# Side-chain variants of a minibinder against a bacterial VRR-NUC domain-containing protein

A loop phenylalanine, just beyond the end of a strand, is the most distinctive residue of the site examined on this bacterial VRR-NUC domain-containing protein. The binder is a helical minibinder of 78 residues. Every structure and binding outcome described here comes from computation, and none from experiment.

Target sequence: MSEKELEKKFVKAVREAGGRAYKFVSPGTSGVPDRLVVLPDNNIGFVELKAPGKKSRPEQCYQQRVLEGLGCYVCVLDNPDLIETVITEIRHYQADGNLALAEILEAGGLI

Starting binder sequence: GLEDLLAETRGLVEEQIDEIDEYKLSRDQAERAFKKAQNKALAKMAKYLEQGVEYDVINLLEYIYDVVRELAMAKKAQ

Predicted complex (target, then binder):
Amino acid sequence: MSEKELEKKFVKAVREAGGRAYKFVSPGTSGVPDRLVVLPDNNIGFVELKAPGKKSRPEQCYQQRVLEGLGCYVCVLDNPDLIETVITEIRHYQADGNLALAEILEAGGLI
Amino acid sequence: GLEDLLAETRGLVEEQIDEIDEYKLSRDQAERAFKKAQNKALAKMAKYLEQGVEYDVINLLEYIYDVVRELAMAKKAQ
């Protein structure tokens, strides 16, 4: 299965789950993930699509780590059998970044 | 433009911080309230992307995080 075929299946599955998988572009920045996924109830994630057995390039790995450090869900999806698993993970995601926001609020005396 | 989106995002974050302070929410409730504000901002970004207006989502996420930190630290200083 090609990367384009996997991406098409993924985009369709996200739409069927009630969301949108927008093509993510950051002009002047190399290696950003392919898709910004927005699901109902404010659940958001970034997904990099790869043909089965392919790996992220170094610039992609760097951007994935940046996004993870900001508290975002980031996934490399290279297996069509995992499409629904990725959607479920995005739907229920809590991150260290969101935890960091809670810690900041605690330190400020807001909670 | 981007400046308008950033200003709106700051307003949404300020509303959520005020809501947390008013109700003394639990940690989980506060996290959900801020995720709601973040996702409202990202939903508007997604709408602009659909209309062909490009935004640097990485910079928007960094801005949201910085705004939350600034407001929380200003509140603590009171």
């Amino acid at each position: 299965m090609s990367e384009k075929e996997l991406e098409k299946k993924f985009v369709k599955a996200v739409r069927e789950a009630g969301g949108r998988a927008y093509k993510f572009v950051s002009p002047g920045t190399s290696g950003v993930p392919d898709r910004l996924v927005v699901l109902p109830d404010n659940n958001i994630g970034f997904v990099e699509l790869k043909a089965p057995g392919k790996k992220s390039r170094p610039e992609q790995c760097y951007q994935q780590r940046v996004l993870e450090g900001l508290g975002c869900y980031v996934c490399v999806l290279d297996n069509p059998d995992l499409i629904e698993t990725v959607i479920t993970e995005i739907r229920h995601y809590q991150a260290d970044g969101n935890l960091a926001l809670a810690e900041i609020l605690e330190a400020g005396g807001l909670i | 433009g981007l400046e308008d989106l950033l200003a709106e995002t700051r307003g949404l974050v300020e509303e959520q911080i005020d809501e947390i302070d008013e109700y003394k929410l639990s940690r989980d409730q506060a996290e959900r309230a801020f995720k709601k504000a973040q996702n409202k901002a990202l939903a508007k970004m997604a709408k602009y992307l659909e209309q062909g207006v490009e935004y640097d989502v990485i910079n928007l996420l960094e801005y949201i995080y910085d705004v939350v930190r600034e407001l929380a630290m200003a509140k603590k200083a009171q």

Each mutant is built from and compared with the current lead, which at first is the starting binder.

## 1. L to I at position 25 and L to T at position 42

Binder L25 lies in a loop and L42 in helix 2. Neither has assignable contacts, because the starting binder cannot be placed reliably on the target. The mutant underperforms in silico and is set aside. It too lacks a dependable pose, so contacts cannot explain the difference.

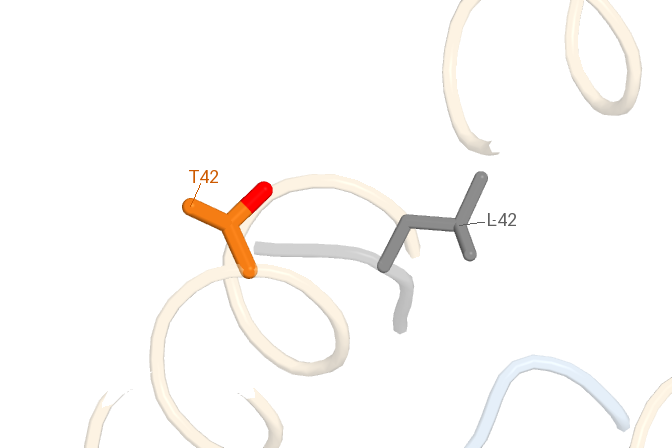
L to T at position 42, with the old binder overlaid on the new pose, the old side chain gray and the new one orange; target residues, blue in other close-ups, are too distant to appear. Here and below, any dashes link polar atoms that lie close in one sampled model; the discussion ignores those that don't recur across predictions.

## 2. A to L at position 43

Binder A43, in helix 2, likewise has no defined partners. The mutation is strongly favored by the calculation, and this mutant becomes the current lead. The binder now adopts a credible pose, with L43 against target V38. Leucine probably reaches a nonpolar strand surface that alanine is too short to cover.

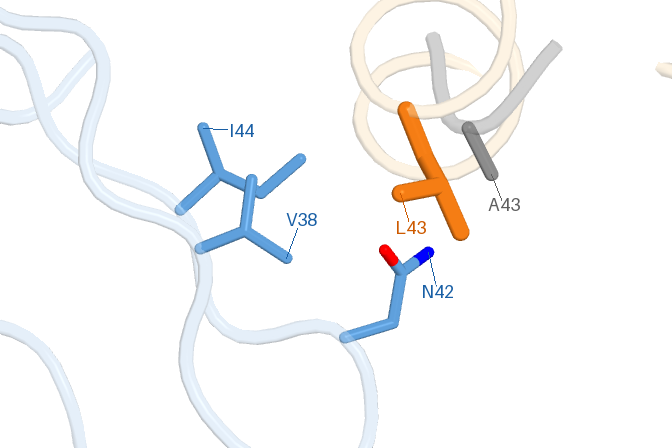
A to L at position 43, with target V38, N42 and I44.

## 3. D to T at position 56

Binder D56, in the loop before helix 3, hydrogen-bonds to target S26 and T29. Threonine is expected to reduce affinity sharply, and aspartate stays. No reliable pose remains. A carboxylate is a good acceptor for serine and threonine hydroxyls, and a neutral, branched replacement may not reproduce that arrangement.

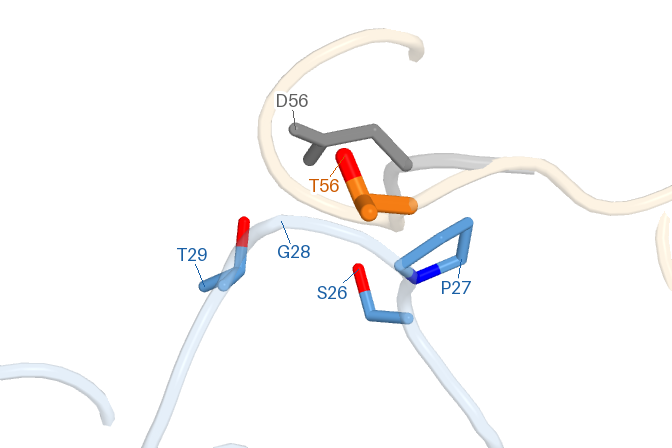
D to T at position 56, overlaid on the earlier pose, with target S26, P27, G28 and T29.

## 4. D to L at position 21 and Y to E at position 65

Binder D21, in helix 1, rests against target L110. Binder Y65, in helix 3, contacts target L70 and L101 and hydrogen-bonds to N98 and the L70 backbone. The calculation disfavors the pair, which is dropped. Binder L21 still meets target L110, but E65 retains only target L101, and contacts shift elsewhere. Putting a charge in place of a ring among leucines is a plausible cost, though neither mutation is tested alone.

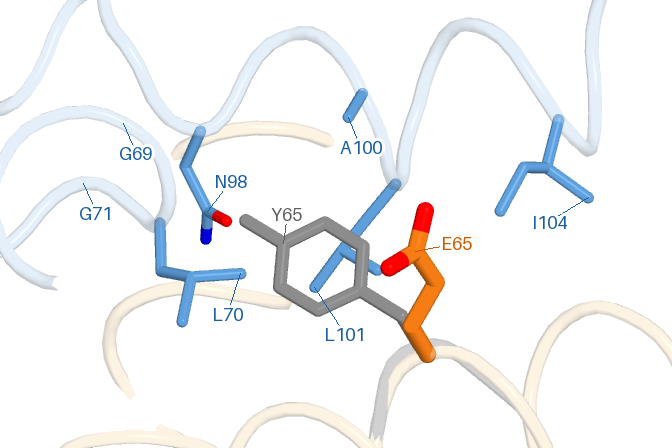
Y to E at position 65, with target L70, N98, L101 and I104.

## 5. D to F at position 56

An aromatic ring replaces the binder aspartate that hydrogen-bonds to target S26 and T29. This mutant underperforms badly in silico and is discarded. It has no settled placement. As with threonine, loss of the carboxylate is the likely cause, and added nonpolar bulk does not compensate.

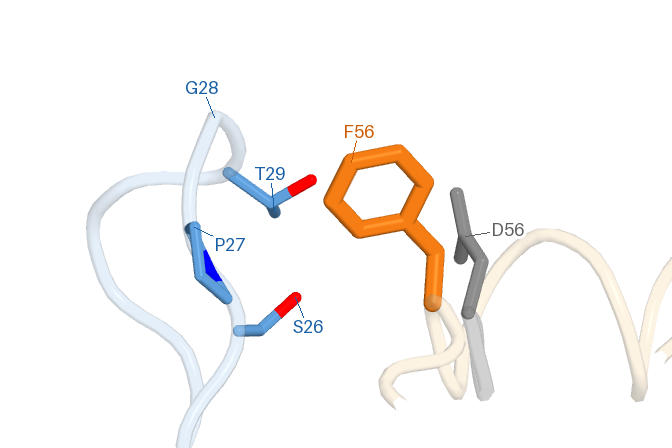
D to F at position 56, with the target loop from S26 to T29.

## 6. V to F at position 57 and Y to H at position 65

In helix 3, binder V57 sits against target F24 and F46, while binder Y65 engages target L70, N98 and L101. The combination is heavily disfavored by the calculation and is not kept. The complex can no longer be modelled with confidence. Phenylalanine may crowd the target's rings, histidine may cover the leucines poorly, or both.

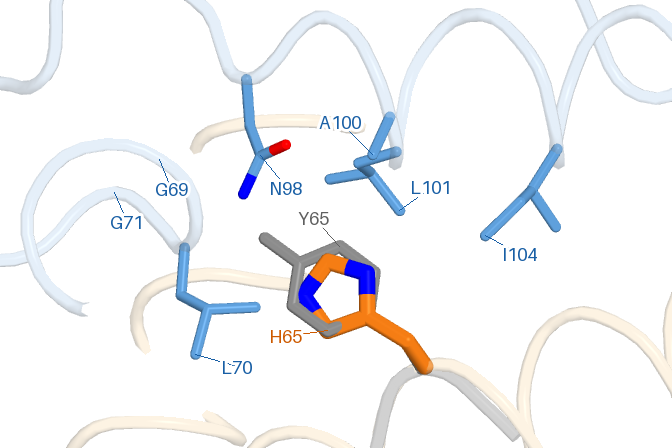
Y to H at position 65, with target L70, N98, L101 and I104.

## 7. I to F at position 17 and Q to F at position 38

Binder I17, in helix 1, touches target L110, and binder Q38, in helix 2, hydrogen-bonds to the backbone of target L70. These mutations are expected to reduce affinity greatly, so the current lead stands. Binder F17 keeps its partner, but F38 only grazes target L70. Binder K35 also loses its bond to the target G71 backbone, and binder L61 parts from target C72. A ring unable to donate a hydrogen bond may suit this exposed backbone poorly, although F17 could contribute.

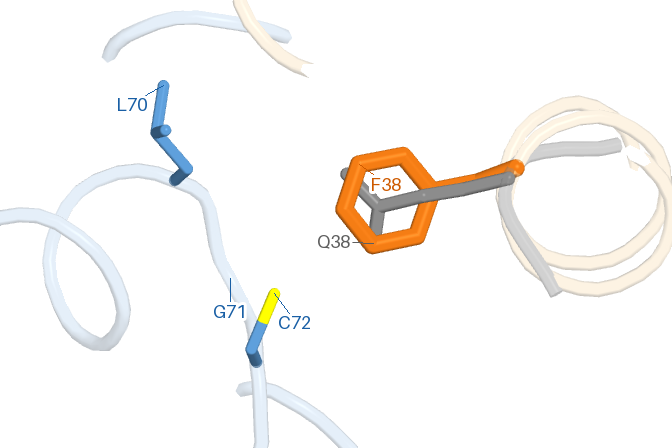
Q to F at position 38, with target L70, G71 and C72.

## 8. V to L at position 68 and A to H at position 72

In helix 3, binder V68 meets target I104, and binder A72 lightly brushes target I104, G108 and L110. In silico the mutant underperforms by a wide margin, and neither mutation is retained. Its pose is unresolved. Enlarging residues a helical turn apart may hold helix 3 away from the target.

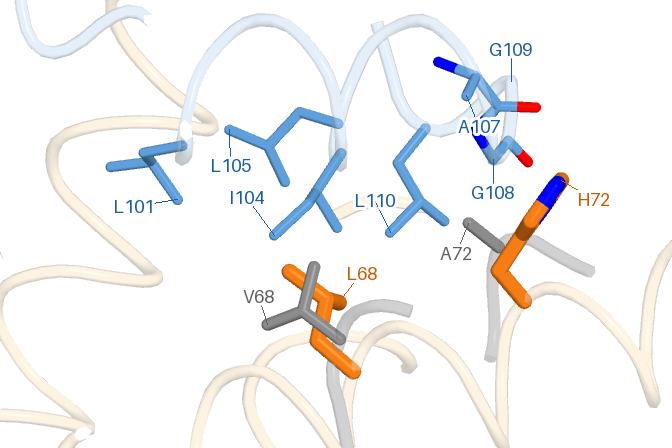
V to L at position 68 and A to H at position 72, with target L101, I104, L105, G108 and L110.

## 9. E to Q at position 50

Binder E50, in helix 2, forms a salt bridge with target R20 and lies against Y22. The mutation is disfavored by the calculation, and glutamate stays. Binder Q50 keeps the tyrosine contact without the salt bridge, and binder D56 loses its bond to target S26. Because glutamine and glutamate are similar in size, the missing charge is the likely cause.

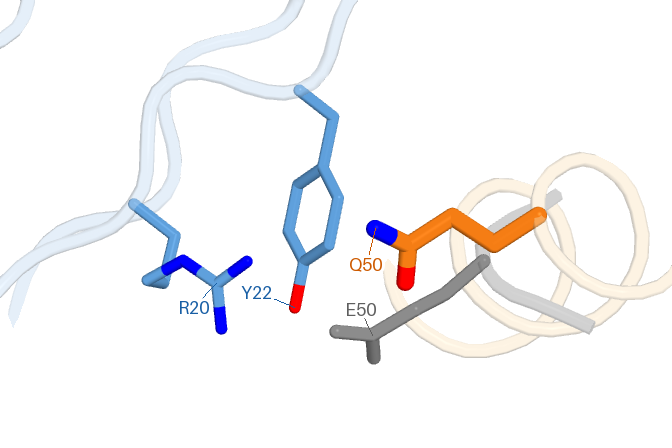
E to Q at position 50, with target R20 and Y22.

## 10. K to Y at position 40 and V to M at position 68

Binder K40, in helix 2, scarcely reaches target N42, and binder V68 contacts target I104. The pair is expected to reduce affinity and is left behind. Binder Y40 now rests on target N42, and binder M68 spans target L101, I104 and L105. These broader contacts do not explain the result, though binder D56 again loses its bond to target S26.

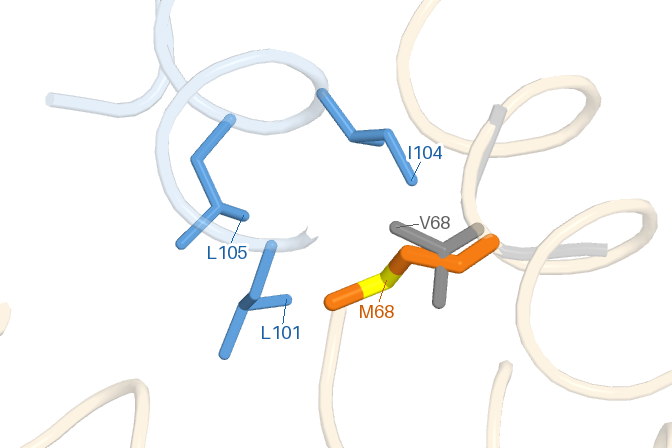
V to M at position 68, with target L101, I104 and L105.

## 11. L to W at position 42 and A to S at position 72

Binder L42 nestles against target I44 and F46, while binder A72 skims target I104, G108 and L110. The calculation strongly disfavors this mutant, and it is rejected. No trustworthy pose emerges. Tryptophan may be too large to fit against the strand, but a cost from serine cannot be excluded.

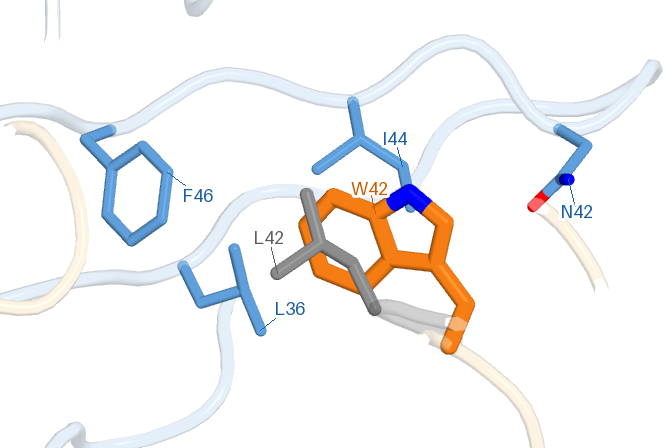
L to W at position 42, overlaid on the earlier pose, with target L36, N42, I44 and F46.

## 12. E to Q at position 31 and Q to I at position 38

Binder E31, in helix 2, has only glancing contact with target A95 through N98 and L101. Binder Q38 bonds to the target L70 backbone. The mutant underperforms in silico and is not carried forward. Binder Q31 contacts target D96 and bonds to the D96 and N98 backbones, but binder I38 hardly reaches target L70, and binder K35 loses its bond to target G71. The losses near position 38 may outweigh the gains at position 31.

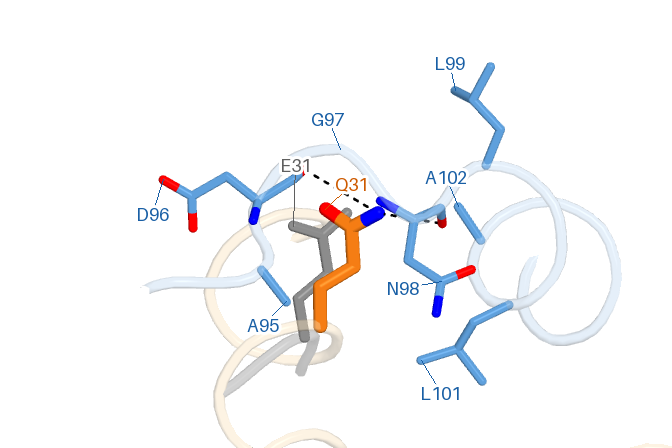
E to Q at position 31, with target A95, D96, G97, N98 and L101.

## 13. Y to T at position 55

Binder Y55, a loop residue, makes marginal contact with target V25, S26 and P27. Threonine is expected to reduce affinity substantially and is not adopted. The binder loses its defined placement, an effect that such faint contacts do not explain.

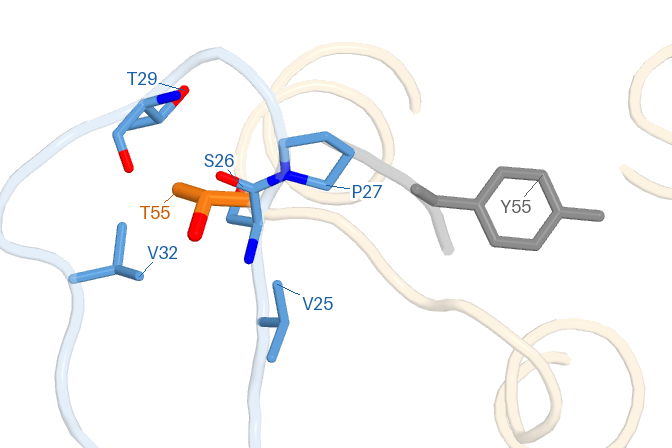
Y to T at position 55, overlaid on the earlier pose, with target V25, S26, P27, T29 and V32.

## 14. E to D at position 31 and Y to V at position 55

Both binder residues touch the target only lightly, E31 around target D96 and Y55 along target V25 to P27. The mutant far outperforms the current lead in silico and takes its place. Binder D31 contacts target D96 and hydrogen-bonds to the G97 backbone, while binder V55 remains peripheral. Binder R27, K35 and L43 gain contacts with target A102, A95 and Y22, respectively, and binder I17 leaves target L110.

The shorter acid may let helix 2 settle closer. Valine resembles threonine in shape but is nonpolar, which could matter to the binder loop. Neither mutation can be credited alone.

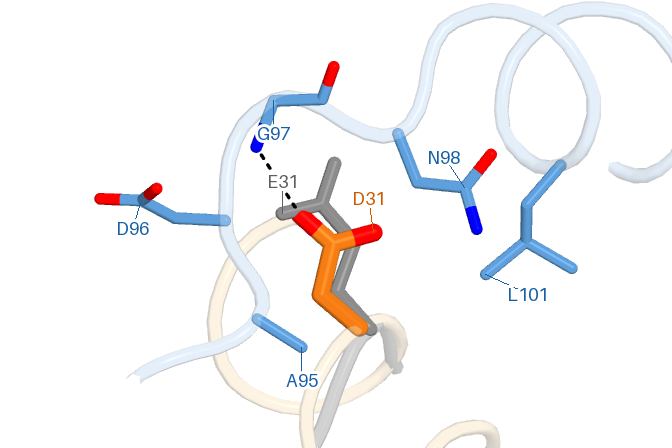
E to D at position 31, with target A95, D96, G97, N98 and L101.

## 15. I to M at position 58 and K to M at position 75

In helix 3, binder I58 lies against target V66 and L67, and binder K75 against target L110. The methionines are markedly disfavored by the calculation and are dropped. Both preserve those contacts, and M58 also reaches target F24. However, hydrogen bonds from binder D31 to target G97 and from the binder V57 backbone to target S26 disappear, suggesting an unfavorable shift in how the binder sits.

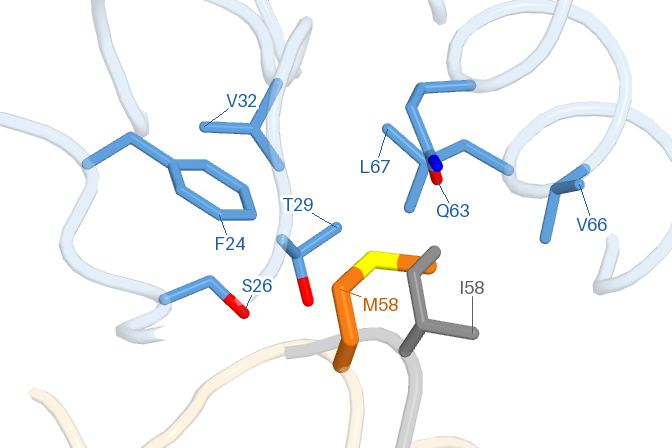
I to M at position 58, with target F24, S26, V66 and L67.

## 16. R to K at position 27 and A to E at position 46

In helix 2, binder R27 contacts target A102 and I111, and binder A46 contacts target Y22. This pair is expected to reduce affinity steeply, leaving the current lead unchanged. The mutant cannot be positioned reliably. Glutamate may bury a charge against a largely nonpolar surface, although losing arginine could also matter.

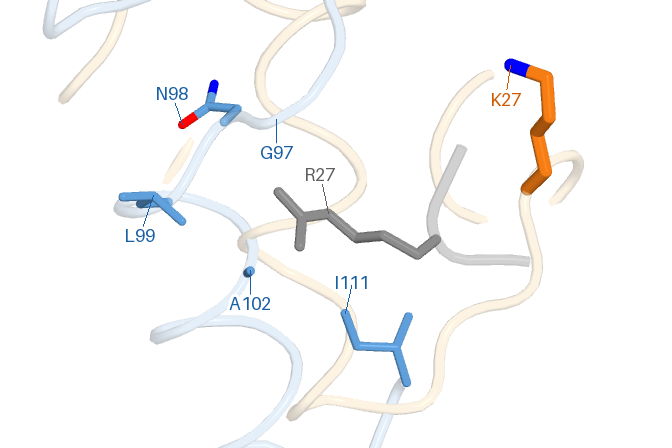
R to K at position 27, overlaid on the earlier pose, with target L99, A102 and I111.

## 17. A to Y at position 46

The methyl group of binder A46 touches target Y22. Tyrosine underperforms in silico and is not kept. It contacts target Y22 and L36 and hydrogen-bonds to the K23 backbone, but binder E50 loses its salt bridge to target R20, and binder L43 separates from target Y22. The large ring seems to gain its contacts at its neighbors' expense.

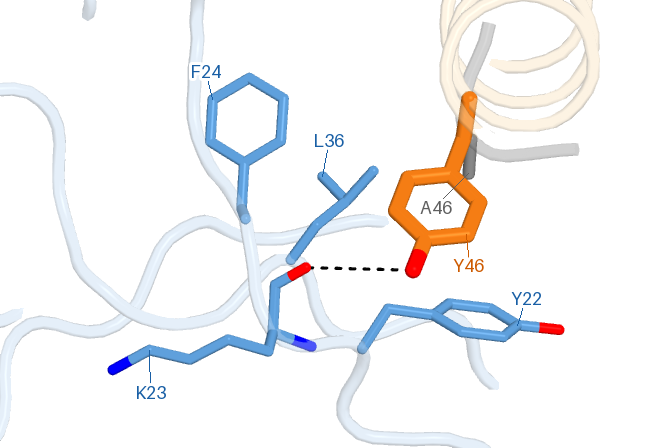
A to Y at position 46, with target Y22, K23, F24 and L36.

## 18. D to K at position 28 and A to L at position 46

Binder D28, in helix 2, has no consistent partner, and binder A46 meets target Y22. The calculation favors this mutant, which becomes the current lead. Binder L46 covers target Y22 and L36, with the neighboring salt bridge intact. Binder K28 reaches target D96, and binder R32 and K35 gain contact with target Q94. Binder K35 also moves its hydrogen bond from the backbone of target G71 to that of Y93.

Leucine plausibly fills the space without tyrosine's bulk or glutamate's charge, while lysine may complement the acidic target loop. Their separate contributions are unknown.

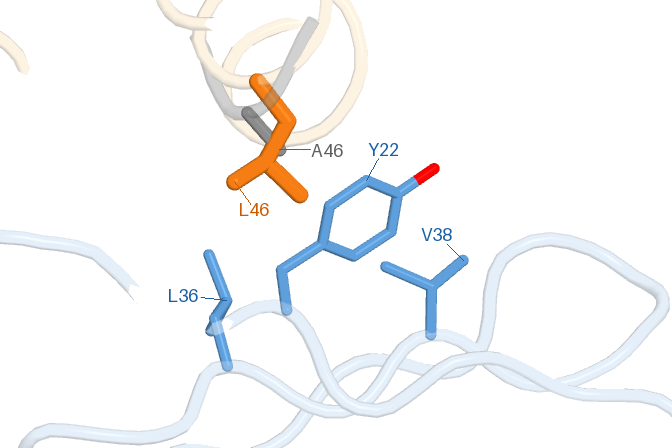
A to L at position 46, with target Y22, L36 and V38.

## 19. Q to R at position 38 and N to Q at position 39

In helix 2, binder Q38 bonds to the target L70 backbone, while binder N39 bonds to the target N42 backbone and touches I44. The mutant underperforms severely in silico and is set aside. Those contacts persist, with R38 adding target G71 and C72 and Q39 adding target V38, so the local picture does not explain the result. Farther away, binder K28 and R32 lose their close fit with target D96 and Q94, perhaps because the longer side chains displace helix 2.

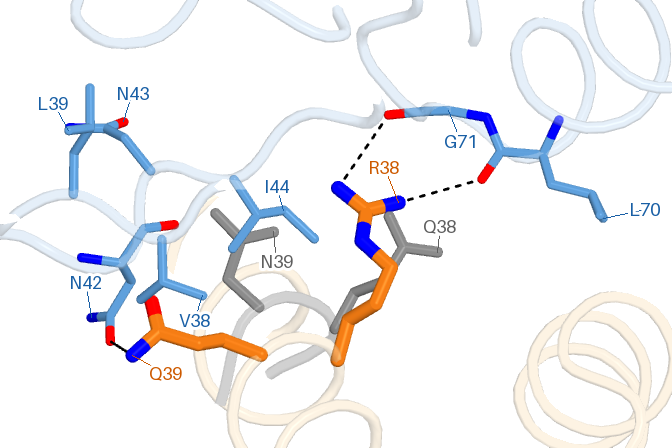
Q to R at position 38 and N to Q at position 39, with target V38, N42, I44, L70 and G71.

## The best design and what the target prefers

Mutant 18 is the best design overall and far outperforms the starting binder in silico. It carries D to K at position 28, E to D at position 31, A to L at positions 43 and 46, and Y to V at position 55.

Final binder sequence: GLEDLLAETRGLVEEQIDEIDEYKLSRKQADRAFKKAQNKALLKMLKYLEQGVEVDVINLLEYIYDVVRELAMAKKAQ

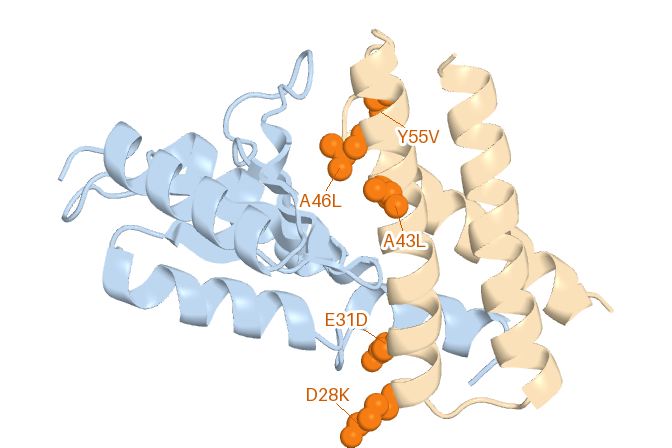
The whole final complex, with the target pale blue, the binder pale orange and the side chains that differ from the start as orange spheres.

The predictions favor medium-sized aliphatic side chains over the target's nonpolar strands. Binder L42 covers target I44 and F46, binder L43 covers target V38, and binder L46 covers target Y22 and L36. Of these, only L43 has a benefit isolated by a single mutation. Helix 3 extends the modelled interface through binder V57, I58, L61, Y65 and V68, which meet target F24, V66, L67, L70, L101 and I104. Binder Y65 supplies both an aromatic surface and hydrogen bonds.

Around this core, the predictions favor specific polar partners. The clearest are aspartate at binder position 56 for target S26 and T29, and glutamate at position 50 for target R20. Paired mutations give less direct support for binder Q38 and N39 against exposed target backbone, and for binder K28 and D31 beside the target loop around D96. Binder position 55 is sensitive despite its slight contact: threonine is disfavored, whereas valine is accepted alongside D31.

The calculations argue against removing the acids at binder positions 50 and 56 or placing tyrosine at 46. More tentatively, they disfavor large rings at 38, 42 and 57 and negative charge at 46 and 65. A larger side chain often adds contacts while predicted affinity falls, so the favored choice is one that fills the available space and preserves the key polar interactions around it.